# Shaping a nanobody against a DUF3303 protein

A protein surface built from helices and strands poses a mixed chemical problem. Its nonpolar atoms favor burial, while its charged groups and backbone amides need new partners if a binder takes their water away. The target here was a DUF3303 domain-containing protein from Candidatus Lokiarchaeota, and the binder was a nanobody. All structures and binding changes below were computed, and none was observed in an experiment.

Target sequence: MVKIMMVAKFPPHKLNELIKNYMSTDKPAYPDFLKKVEHWAAQVIDDKHKTYAVYECPDDKVLESMAALSKRFIYYASVEGYTFKMELLTEADAAIKYMLEK

Starting nanobody: QVQLQESGGGLVQAGGSLRLSCAASGRISSNGTSGWFRQAPGKEREFVAAVFYAFGATYNADSVKGRFTISRDNAKNTVSLQMNSLKPEDTAVYYCAASDYPPDSATEFDYWGQGTQVTVSS

The predicted pose of the binder on its target:
């Protein structure tokens, strides 16, 4: 299983508009093999709310999952000032092991 | 395991008010969400309102905006829906729902109540 992290930022006054998109039937659907396993919010005093969502998918579905996530989050980015980025996650132990190899 | 139980449904005249309550047995994450959905006969289940715990934000669907207010009592582990200026088209079974994460789809609510009937007569 592979984990993909979505990090999003948006202006605090746009929260209700974003929630409307969340509950909309028009947003792109996720494929059945893509599952959200974590979702965290940080209140940012300066200028933006920030969210972290972690998704999990099979190893052979990473490209299809990235495409589905991009399509969904581009739909959310119709909210003015909404931005996002996608990060593939490696387990910390696996990353350390790789870094120690020559 | 979280179980949800709605109460407060019933028959009310158009223009009247009703308050629904949803009691949760068990813990919902402090990053969770509670919401209300409704389903009229022959129609698909419709989102009504949500409260997002971490943001302290509430949201109402356009069809009920200005008339319904969702609120949460964290100490009592309950969520309420105050319904004012009721119309016959508000007649439906109302379902309480909750999730341990902020859902970005109705299908991402993990826990559902059995529903309570609200009937608005003209």
């Amino acid at each position: 299983m592979v984990k993909i992290m979505m990090v999003a930022k948006f202006p605090p006054h746009k929260l209700n508009e974003l929630i409307k998109n969340y509950m909309s039937t028009d947003k792109p659907a996720y494929p059945d093999f893509l599952k959200k396993v974590e979702h965290w919010a940080a209140q940012v005093i300066d200028d933006k709310h920030k969210t972290y969502a972690v998704y999990e998918c099979p190893d052979d579905k990473v490209l299809e999952s990235m495409a589905a996530l991009s399509k969904r989050f581009i739909y959310y980015a119709s909210v003015e000032g909404y931005t996002f980025k996608m990060e593939l996650l490696t387990e910390a132990d696996a990353a350390i092991k790789y870094m120690l190899e020559k | 395991q979280v179980q949800l139980q709605e109460s407060g449904g019933g028959l009310v005249q158009a223009g009247g008010s009703l308050r629904l309550s949803c009691a949760a047995s068990g813990r919902i994450s402090s990053n969770g969400t509670s919401g209300w959905f409704r389903q009229a006969p022959g129609k698909e289940r419709e989102f009504v309102a949500a409260v997002f715990y971490a943001f302290g934000a509430t949201y109402n669907a356009d069809s009920v905006k200005g008339r319904f207010t969702i609120s949460r009592d964290n100490a009592k582990n309950t969520v309420s829906l105050q319904m004012n200026s009721l119309k016959p088209e508000d007649t439906a079974v109302y379902y309480c729902a909750a999730s341990d994460y902020p859902p970005d789809s109705a299908t991402e609510f993990d826990y559902w109540g059995q529903g309570t009937q609200v009937t608005v007569s003209s």

Residues are numbered sequentially along each chain, with no antibody numbering scheme. Each trial modified the current lead, the best design so far, and was compared with it. The starting nanobody had no reliably modelled position on the target.

## Trial 1: Phe55 to Asp

Replacing Phe55 with Asp in the binder's CDR2 loop was predicted to diminish binding. An aromatic ring gave way to a small, charged group that is costly to bury. Neither version docked reliably, so no contact could be blamed.

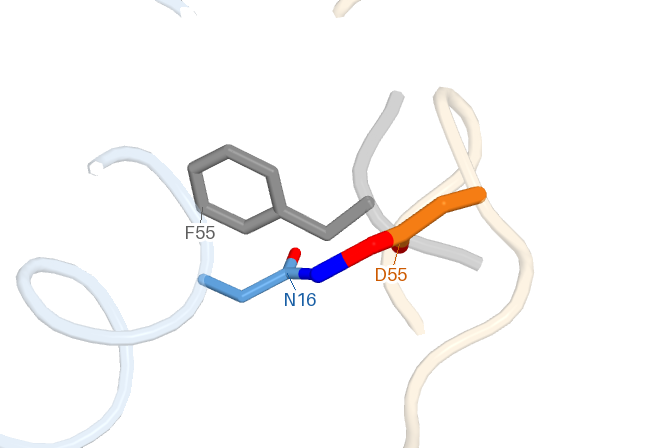
Phe55 to Asp near target Asn16, with the old binder laid onto the new pose, the old side chain gray, the new one orange and target residues blue. Throughout, dashed lines are the polar contacts of just the one model drawn; the discussion ignores those that don't recur across predictions.

## Trial 2: Glu108 to Tyr and Phe109 to Met

Together, the CDR3 substitutions Glu108 to Tyr and Phe109 to Met diminished predicted binding. One removed a charge and the other swapped a ring for a flexible chain. The placement remained uncertain, and their effects could not be separated.

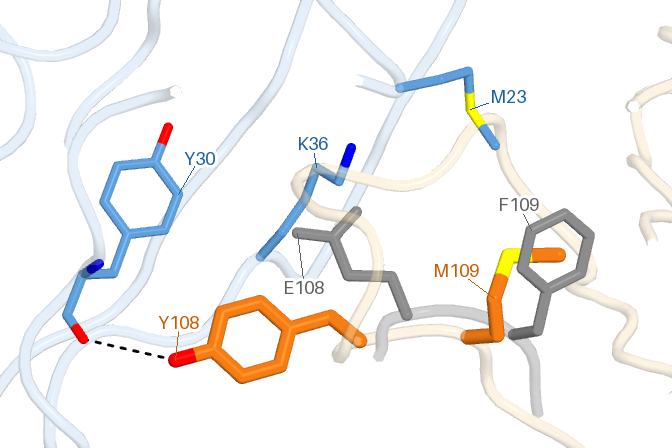
Glu108 to Tyr and Phe109 to Met, with target Met23, Tyr30 and Lys36.

## Trial 3: Phe55 to Val

Changing Phe55 to Val was also predicted to diminish binding, again without a dependable pose. Because Val is nonpolar, the result suggested that this position needed size or aromatic character as well as hydrophobicity.

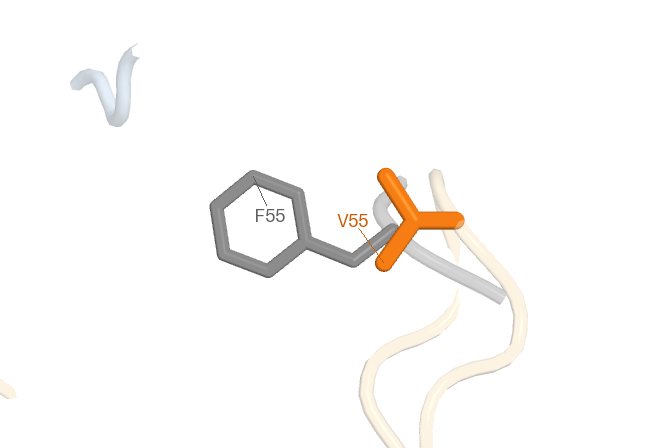
Phe55 to Val, with the old binder laid onto the new pose and no target residue near enough to draw.

## Trial 4: Tyr101 to Trp

Substituting Trp for Tyr101 in CDR3 left predicted binding about the same. The larger ring lay against Val37 and His39 on a target strand, whereas Tyr had not been reliably placed. The substitution was not kept.

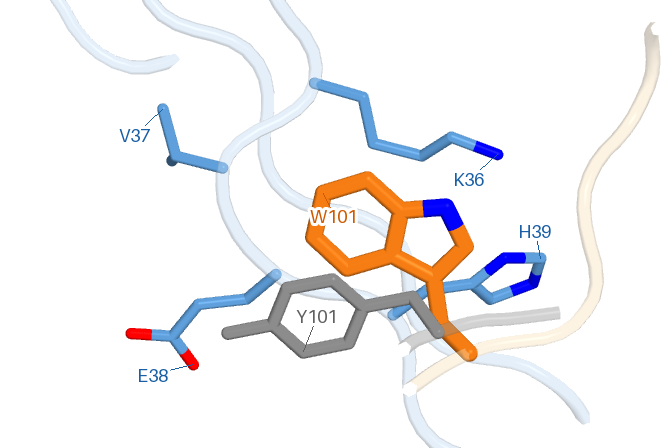
Tyr101 to Trp, with target Lys36, Val37, Glu38 and His39.

## Trial 5: Tyr101 to Ile

Tyr101 to Ile likewise made little difference to predicted binding. Ile rested along target Lys36, Val37 and Glu38, so this strand could apparently accommodate quite different shapes. The starting design remained the current lead.

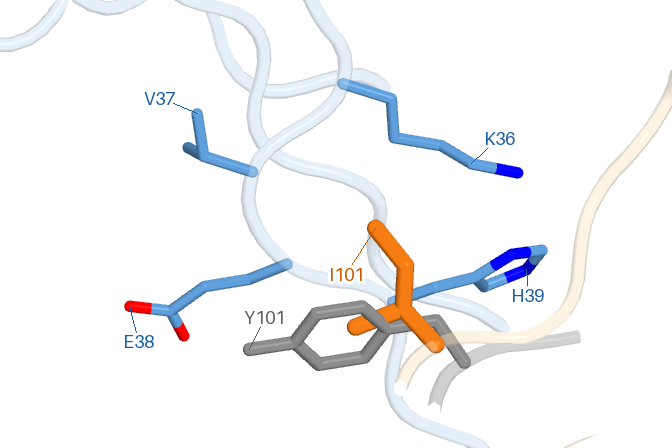
Tyr101 to Ile, with target Lys36, Val37, Glu38 and His39.

## Trial 6: Asn31 to Tyr and Phe55 to Gln

Pairing Asn31 to Tyr in CDR1 with Phe55 to Gln was predicted to diminish binding. No trustworthy pose emerged. The result fitted a preference for a ring at 55, although Tyr31 could have contributed.

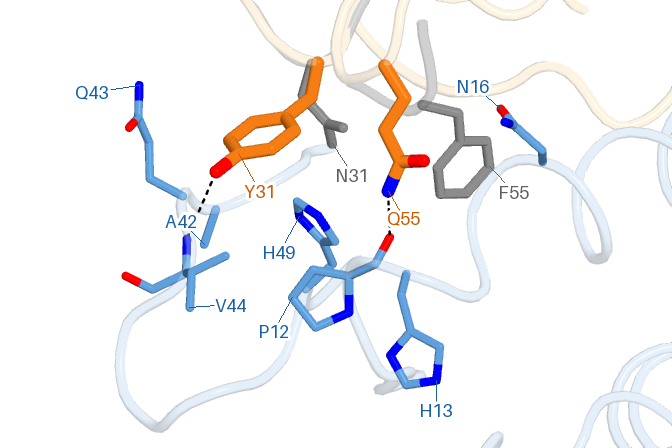
Asn31 to Tyr and Phe55 to Gln, with the old binder laid onto the new pose and target residues including Pro12, Asn16, Gln43 and His49.

## Trial 7: Pro103 to Val

Exchanging Pro103 for Val in CDR3 was predicted to boost binding, and this design became the current lead. The nanobody now had a credible pose, yet Val103 only grazed target Tyr22 and Met23. Such light contact hardly explained the gain; removing proline's backbone constraint may have let the loop settle.

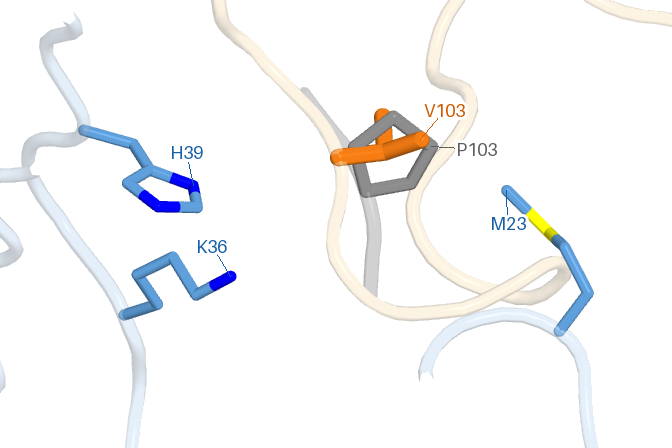
Pro103 to Val, with target Met23, Lys36 and His39.

## Trial 8: Tyr101 to Leu

With Tyr101 changed to Leu, predicted binding diminished sharply. Tyr had rested against target His39, and without it the pose became unreliable. Ile had been tolerated in the starting design, so a simple need for a ring did not follow. The altered loop or Leu's different branching may have mattered.

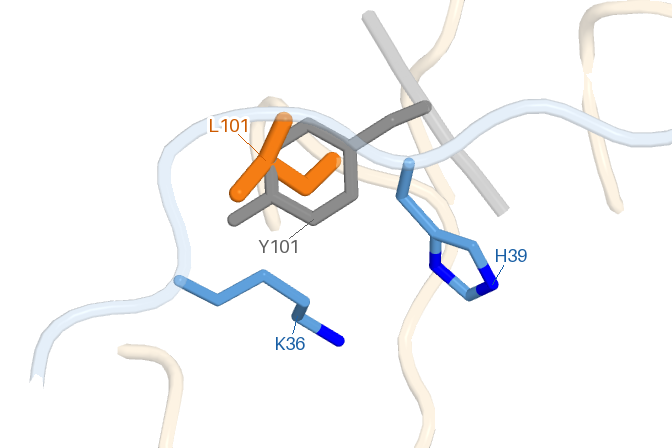
Tyr101 to Leu, with target Lys36 and His39.

## Trial 9: Tyr59 to Arg

Tyr59 to Arg in CDR2 was predicted to diminish binding greatly. Tyr had covered Ile19 and Lys20 on a target helix, while the Arg variant could not be placed with confidence. Losing the ring and bringing a positive charge near Lys20 were both plausible penalties.

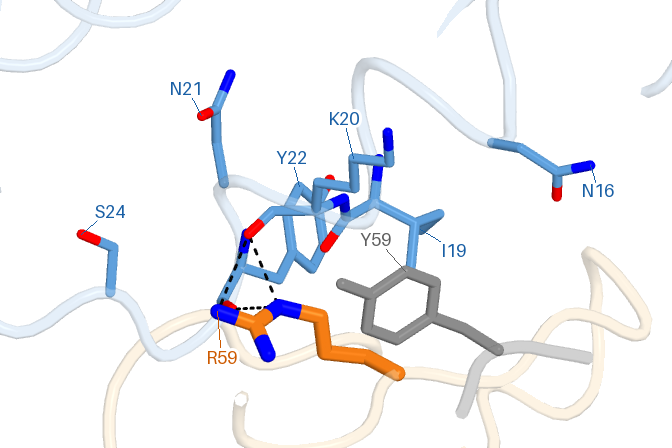
Tyr59 to Arg, with target residues including Asn16, Ile19, Lys20 and Tyr22.

## Trial 10: Pro102 to Lys

Putting Lys in place of Pro102 in CDR3 steeply diminished predicted binding. Pro had nestled against target His39 and Trp40, with a hydrogen bond from its backbone to His39. The pose lost definition with Lys, perhaps because a charged chain was hard to bury beside those rings.

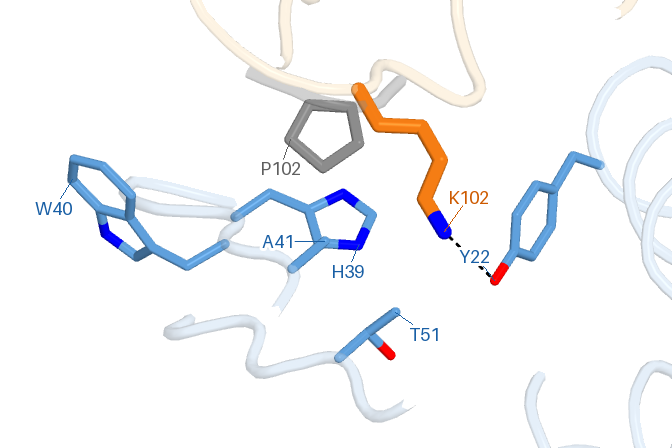
Pro102 to Lys, with target Tyr22, His39, Trp40, Ala41 and Thr51.

## Trial 11: Ala54 to Gly and Val103 to Leu

Combining Ala54 to Gly in CDR2 with Val103 to Leu was predicted to diminish binding severely. Ala54's backbone had hydrogen-bonded to target Gln43, and Val103 had brushed Tyr22 and Met23. No dependable pose remained. Gly may have loosened its loop or Leu may have fitted poorly, but neither was tested alone.

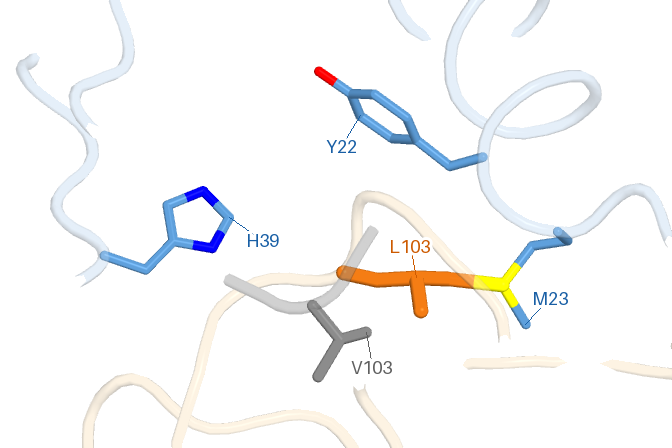
Val103 to Leu, with target Tyr22, Met23 and His39.

## Trial 12: Tyr59 to Leu

Predicted binding diminished when Tyr59 became Leu, though less than with Arg. The pose that had set Tyr against target Ile19 and Lys20 again became uncertain. Since an uncharged replacement also fell short, the helix seemed to favor Tyr's broad, flat side chain.

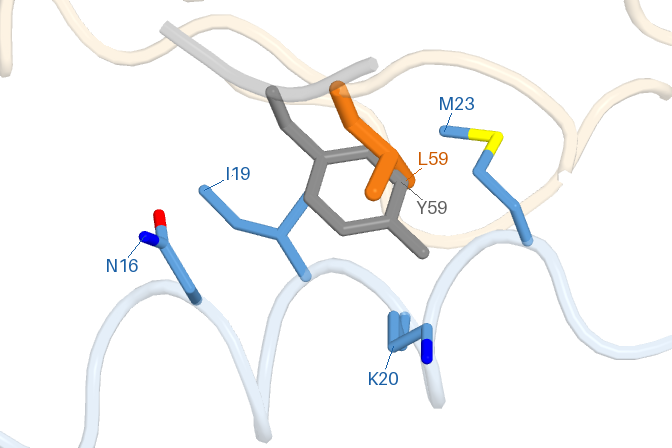
Tyr59 to Leu, with target Asn16, Ile19, Lys20 and Met23.

## Trial 13: Phe55 to Trp

Phe55 to Trp was predicted to boost binding and was carried forward. Phe had sat among target Phe10, Leu15, Ala41 and His49; Trp kept those neighbors and also reached Thr51. The larger ring probably filled this mostly nonpolar pocket better, consistent with the earlier losses with Asp, Val and Gln.

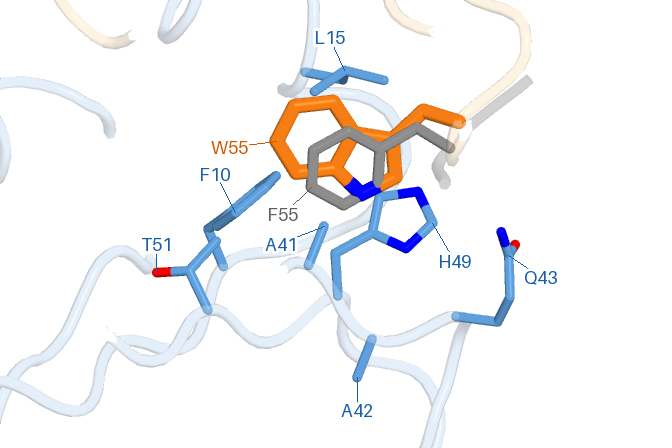
Phe55 to Trp, with target residues including Phe10, Leu15, Ala41, His49 and Thr51.

## Trial 14: Ser105 to Ile

A large drop in predicted binding followed the substitution of Ile for Ser105 in CDR3. Ser had skirted target Tyr22, Met23, Lys27 and Arg72, whereas Ile pressed against Lys27.

Elsewhere, binder Trp55 gained contact with Tyr22 and the backbone of binder Asp104 hydrogen-bonded to Lys27. Binder Phe52 lost contact with Met23, as did Asp104 with His39. These mixed changes did not clearly explain the drop, though a bulky nonpolar group may have suited the charged surroundings poorly.

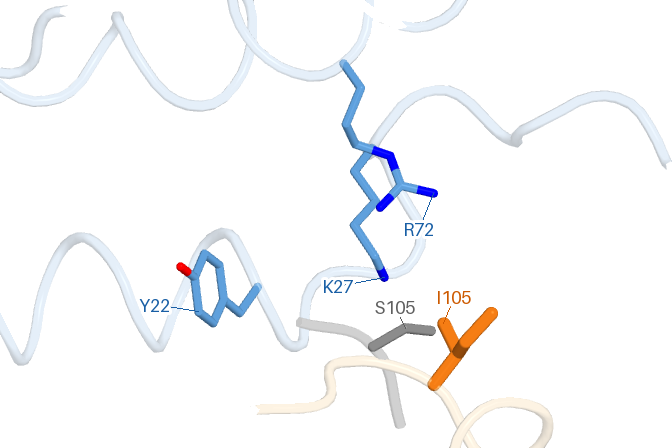
Ser105 to Ile, with target Tyr22, Lys27 and Arg72.

## Trial 15: Pro102 to Ile

Changing Pro102 to Ile was predicted to boost binding, giving a new current lead. In the preceding lead, Pro had touched and hydrogen-bonded to target His39. Ile extended the packing to Tyr22, Trp40 and Ala41, and its backbone hydrogen-bonded to Lys36 and His39, including a bond to the His39 main chain.

Unlike Pro, Ile has a backbone NH to donate. Lys has one too, so the nonpolar, branched side chain probably mattered as well. Meanwhile, binder Trp55 gained contact with Ile19 and Tyr22, the Asp104 backbone bonded to Lys27, and Phe52 left Met23.

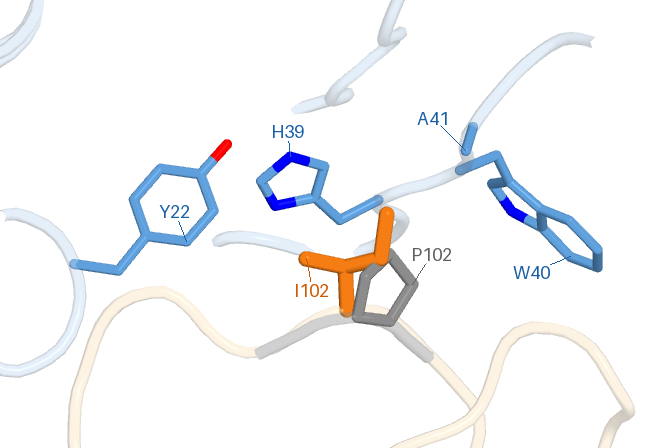
Pro102 to Ile, with target Tyr22, His39, Trp40 and Ala41.

## Trial 16: Ala57 to Thr and Thr58 to Ser

The CDR2 pair Ala57 to Thr and Thr58 to Ser left predicted binding essentially unchanged and was set aside. Ala57 had lightly touched target Leu15, Asn16 and Ile19, while Thr leaned firmly on Leu15. Position 58 only brushed Asn16 in either form. Binder Ile102 lost its Tyr22 contact and one hydrogen bond to His39, possibly offsetting any gain.

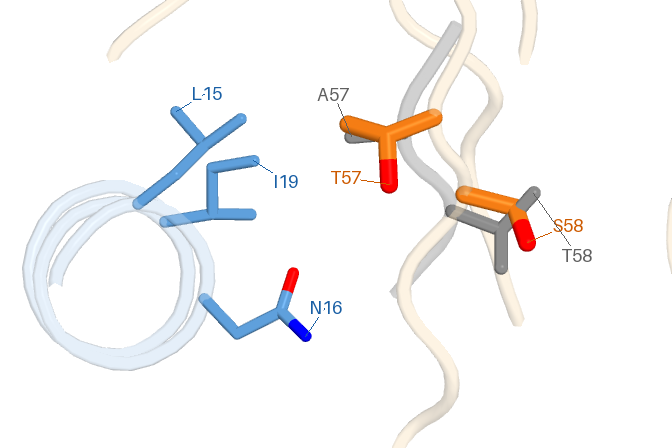
Ala57 to Thr and Thr58 to Ser, with target Leu15, Asn16 and Ile19.

## Trial 17: Asp100 to Asn and Ala106 to Phe

Together, Asp100 to Asn and Ala106 to Phe in CDR3 boosted predicted binding, and both were kept. Position 100 made no lasting target contact before or after. Ala106 had scarcely reached target Met23, but Phe packed against it, and binder Phe52 regained it too. Binder Asn31 lost a hydrogen bond to the His39 backbone.

Aromatic rings pair well with methionine's polarizable sulfur, which offered one explanation. An indirect effect of removing the charge at 100 could not be excluded.

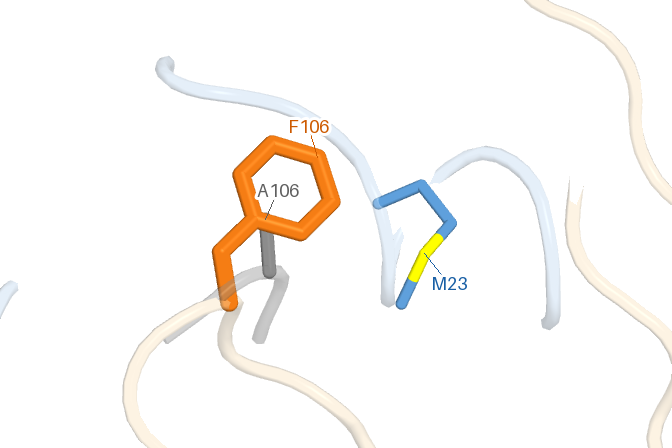
Ala106 to Phe, with target Met23.

## What this target wants from a binder

The best design came from trial 17 and carried Trp55, Asn100, Ile102, Val103 and Phe106. It had a confidently modelled interface and was predicted to bind far better than the start.

Final nanobody: QVQLQESGGGLVQAGGSLRLSCAASGRISSNGTSGWFRQAPGKEREFVAAVFYAWGATYNADSVKGRFTISRDNAKNTVSLQMNSLKPEDTAVYYCAASNYIVDSFTEFDYWGQGTQVTVSS

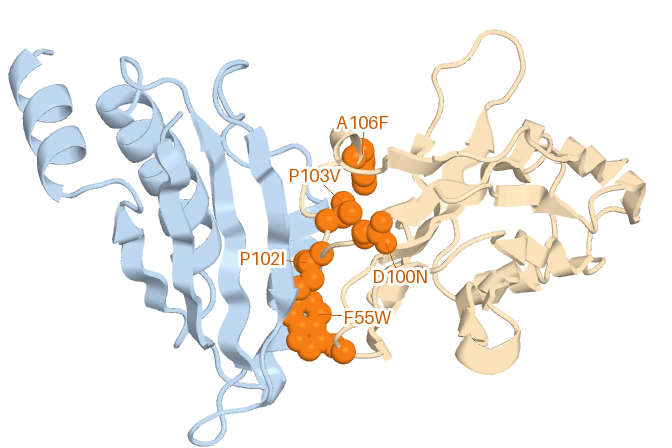
The final complex, with the target pale blue, the binder pale orange and side chains that differ from the start as orange spheres.

The predictions favored aromatic cover for the target's nonpolar surface. Binder Trp55 filled the pocket formed by Phe10, Leu15, Ile19, Tyr22, Ala41 and Thr51. Tyr59 lay over Ile19, Lys20 and Met23, while Phe52, Phe106 and the framework residue Phe47 also gathered around Met23.

Along the target's strand, the favored arrangement set binder Tyr101 against Lys36 through His39, with Ile102 supplying both nonpolar packing and backbone hydrogen bonds. Val was preferred to Pro at 103, possibly for loop shape.

The target's positive charges met acidic partners in the model. Binder Asp104 formed salt bridges with Lys36 and Arg72 and a hydrogen bond with Tyr76, and Glu108 also paired with Lys36. Neither acid was tested on its own.

The predictions argued against smaller or polar replacements at binder position 55, Arg or Leu at 59, Leu at 101, Lys at 102 and Ile at 105. Overall, they favored large rings on the nonpolar patches, a branched hydrophobic residue beside the strand, and small or acidic side chains near the target's basic residues.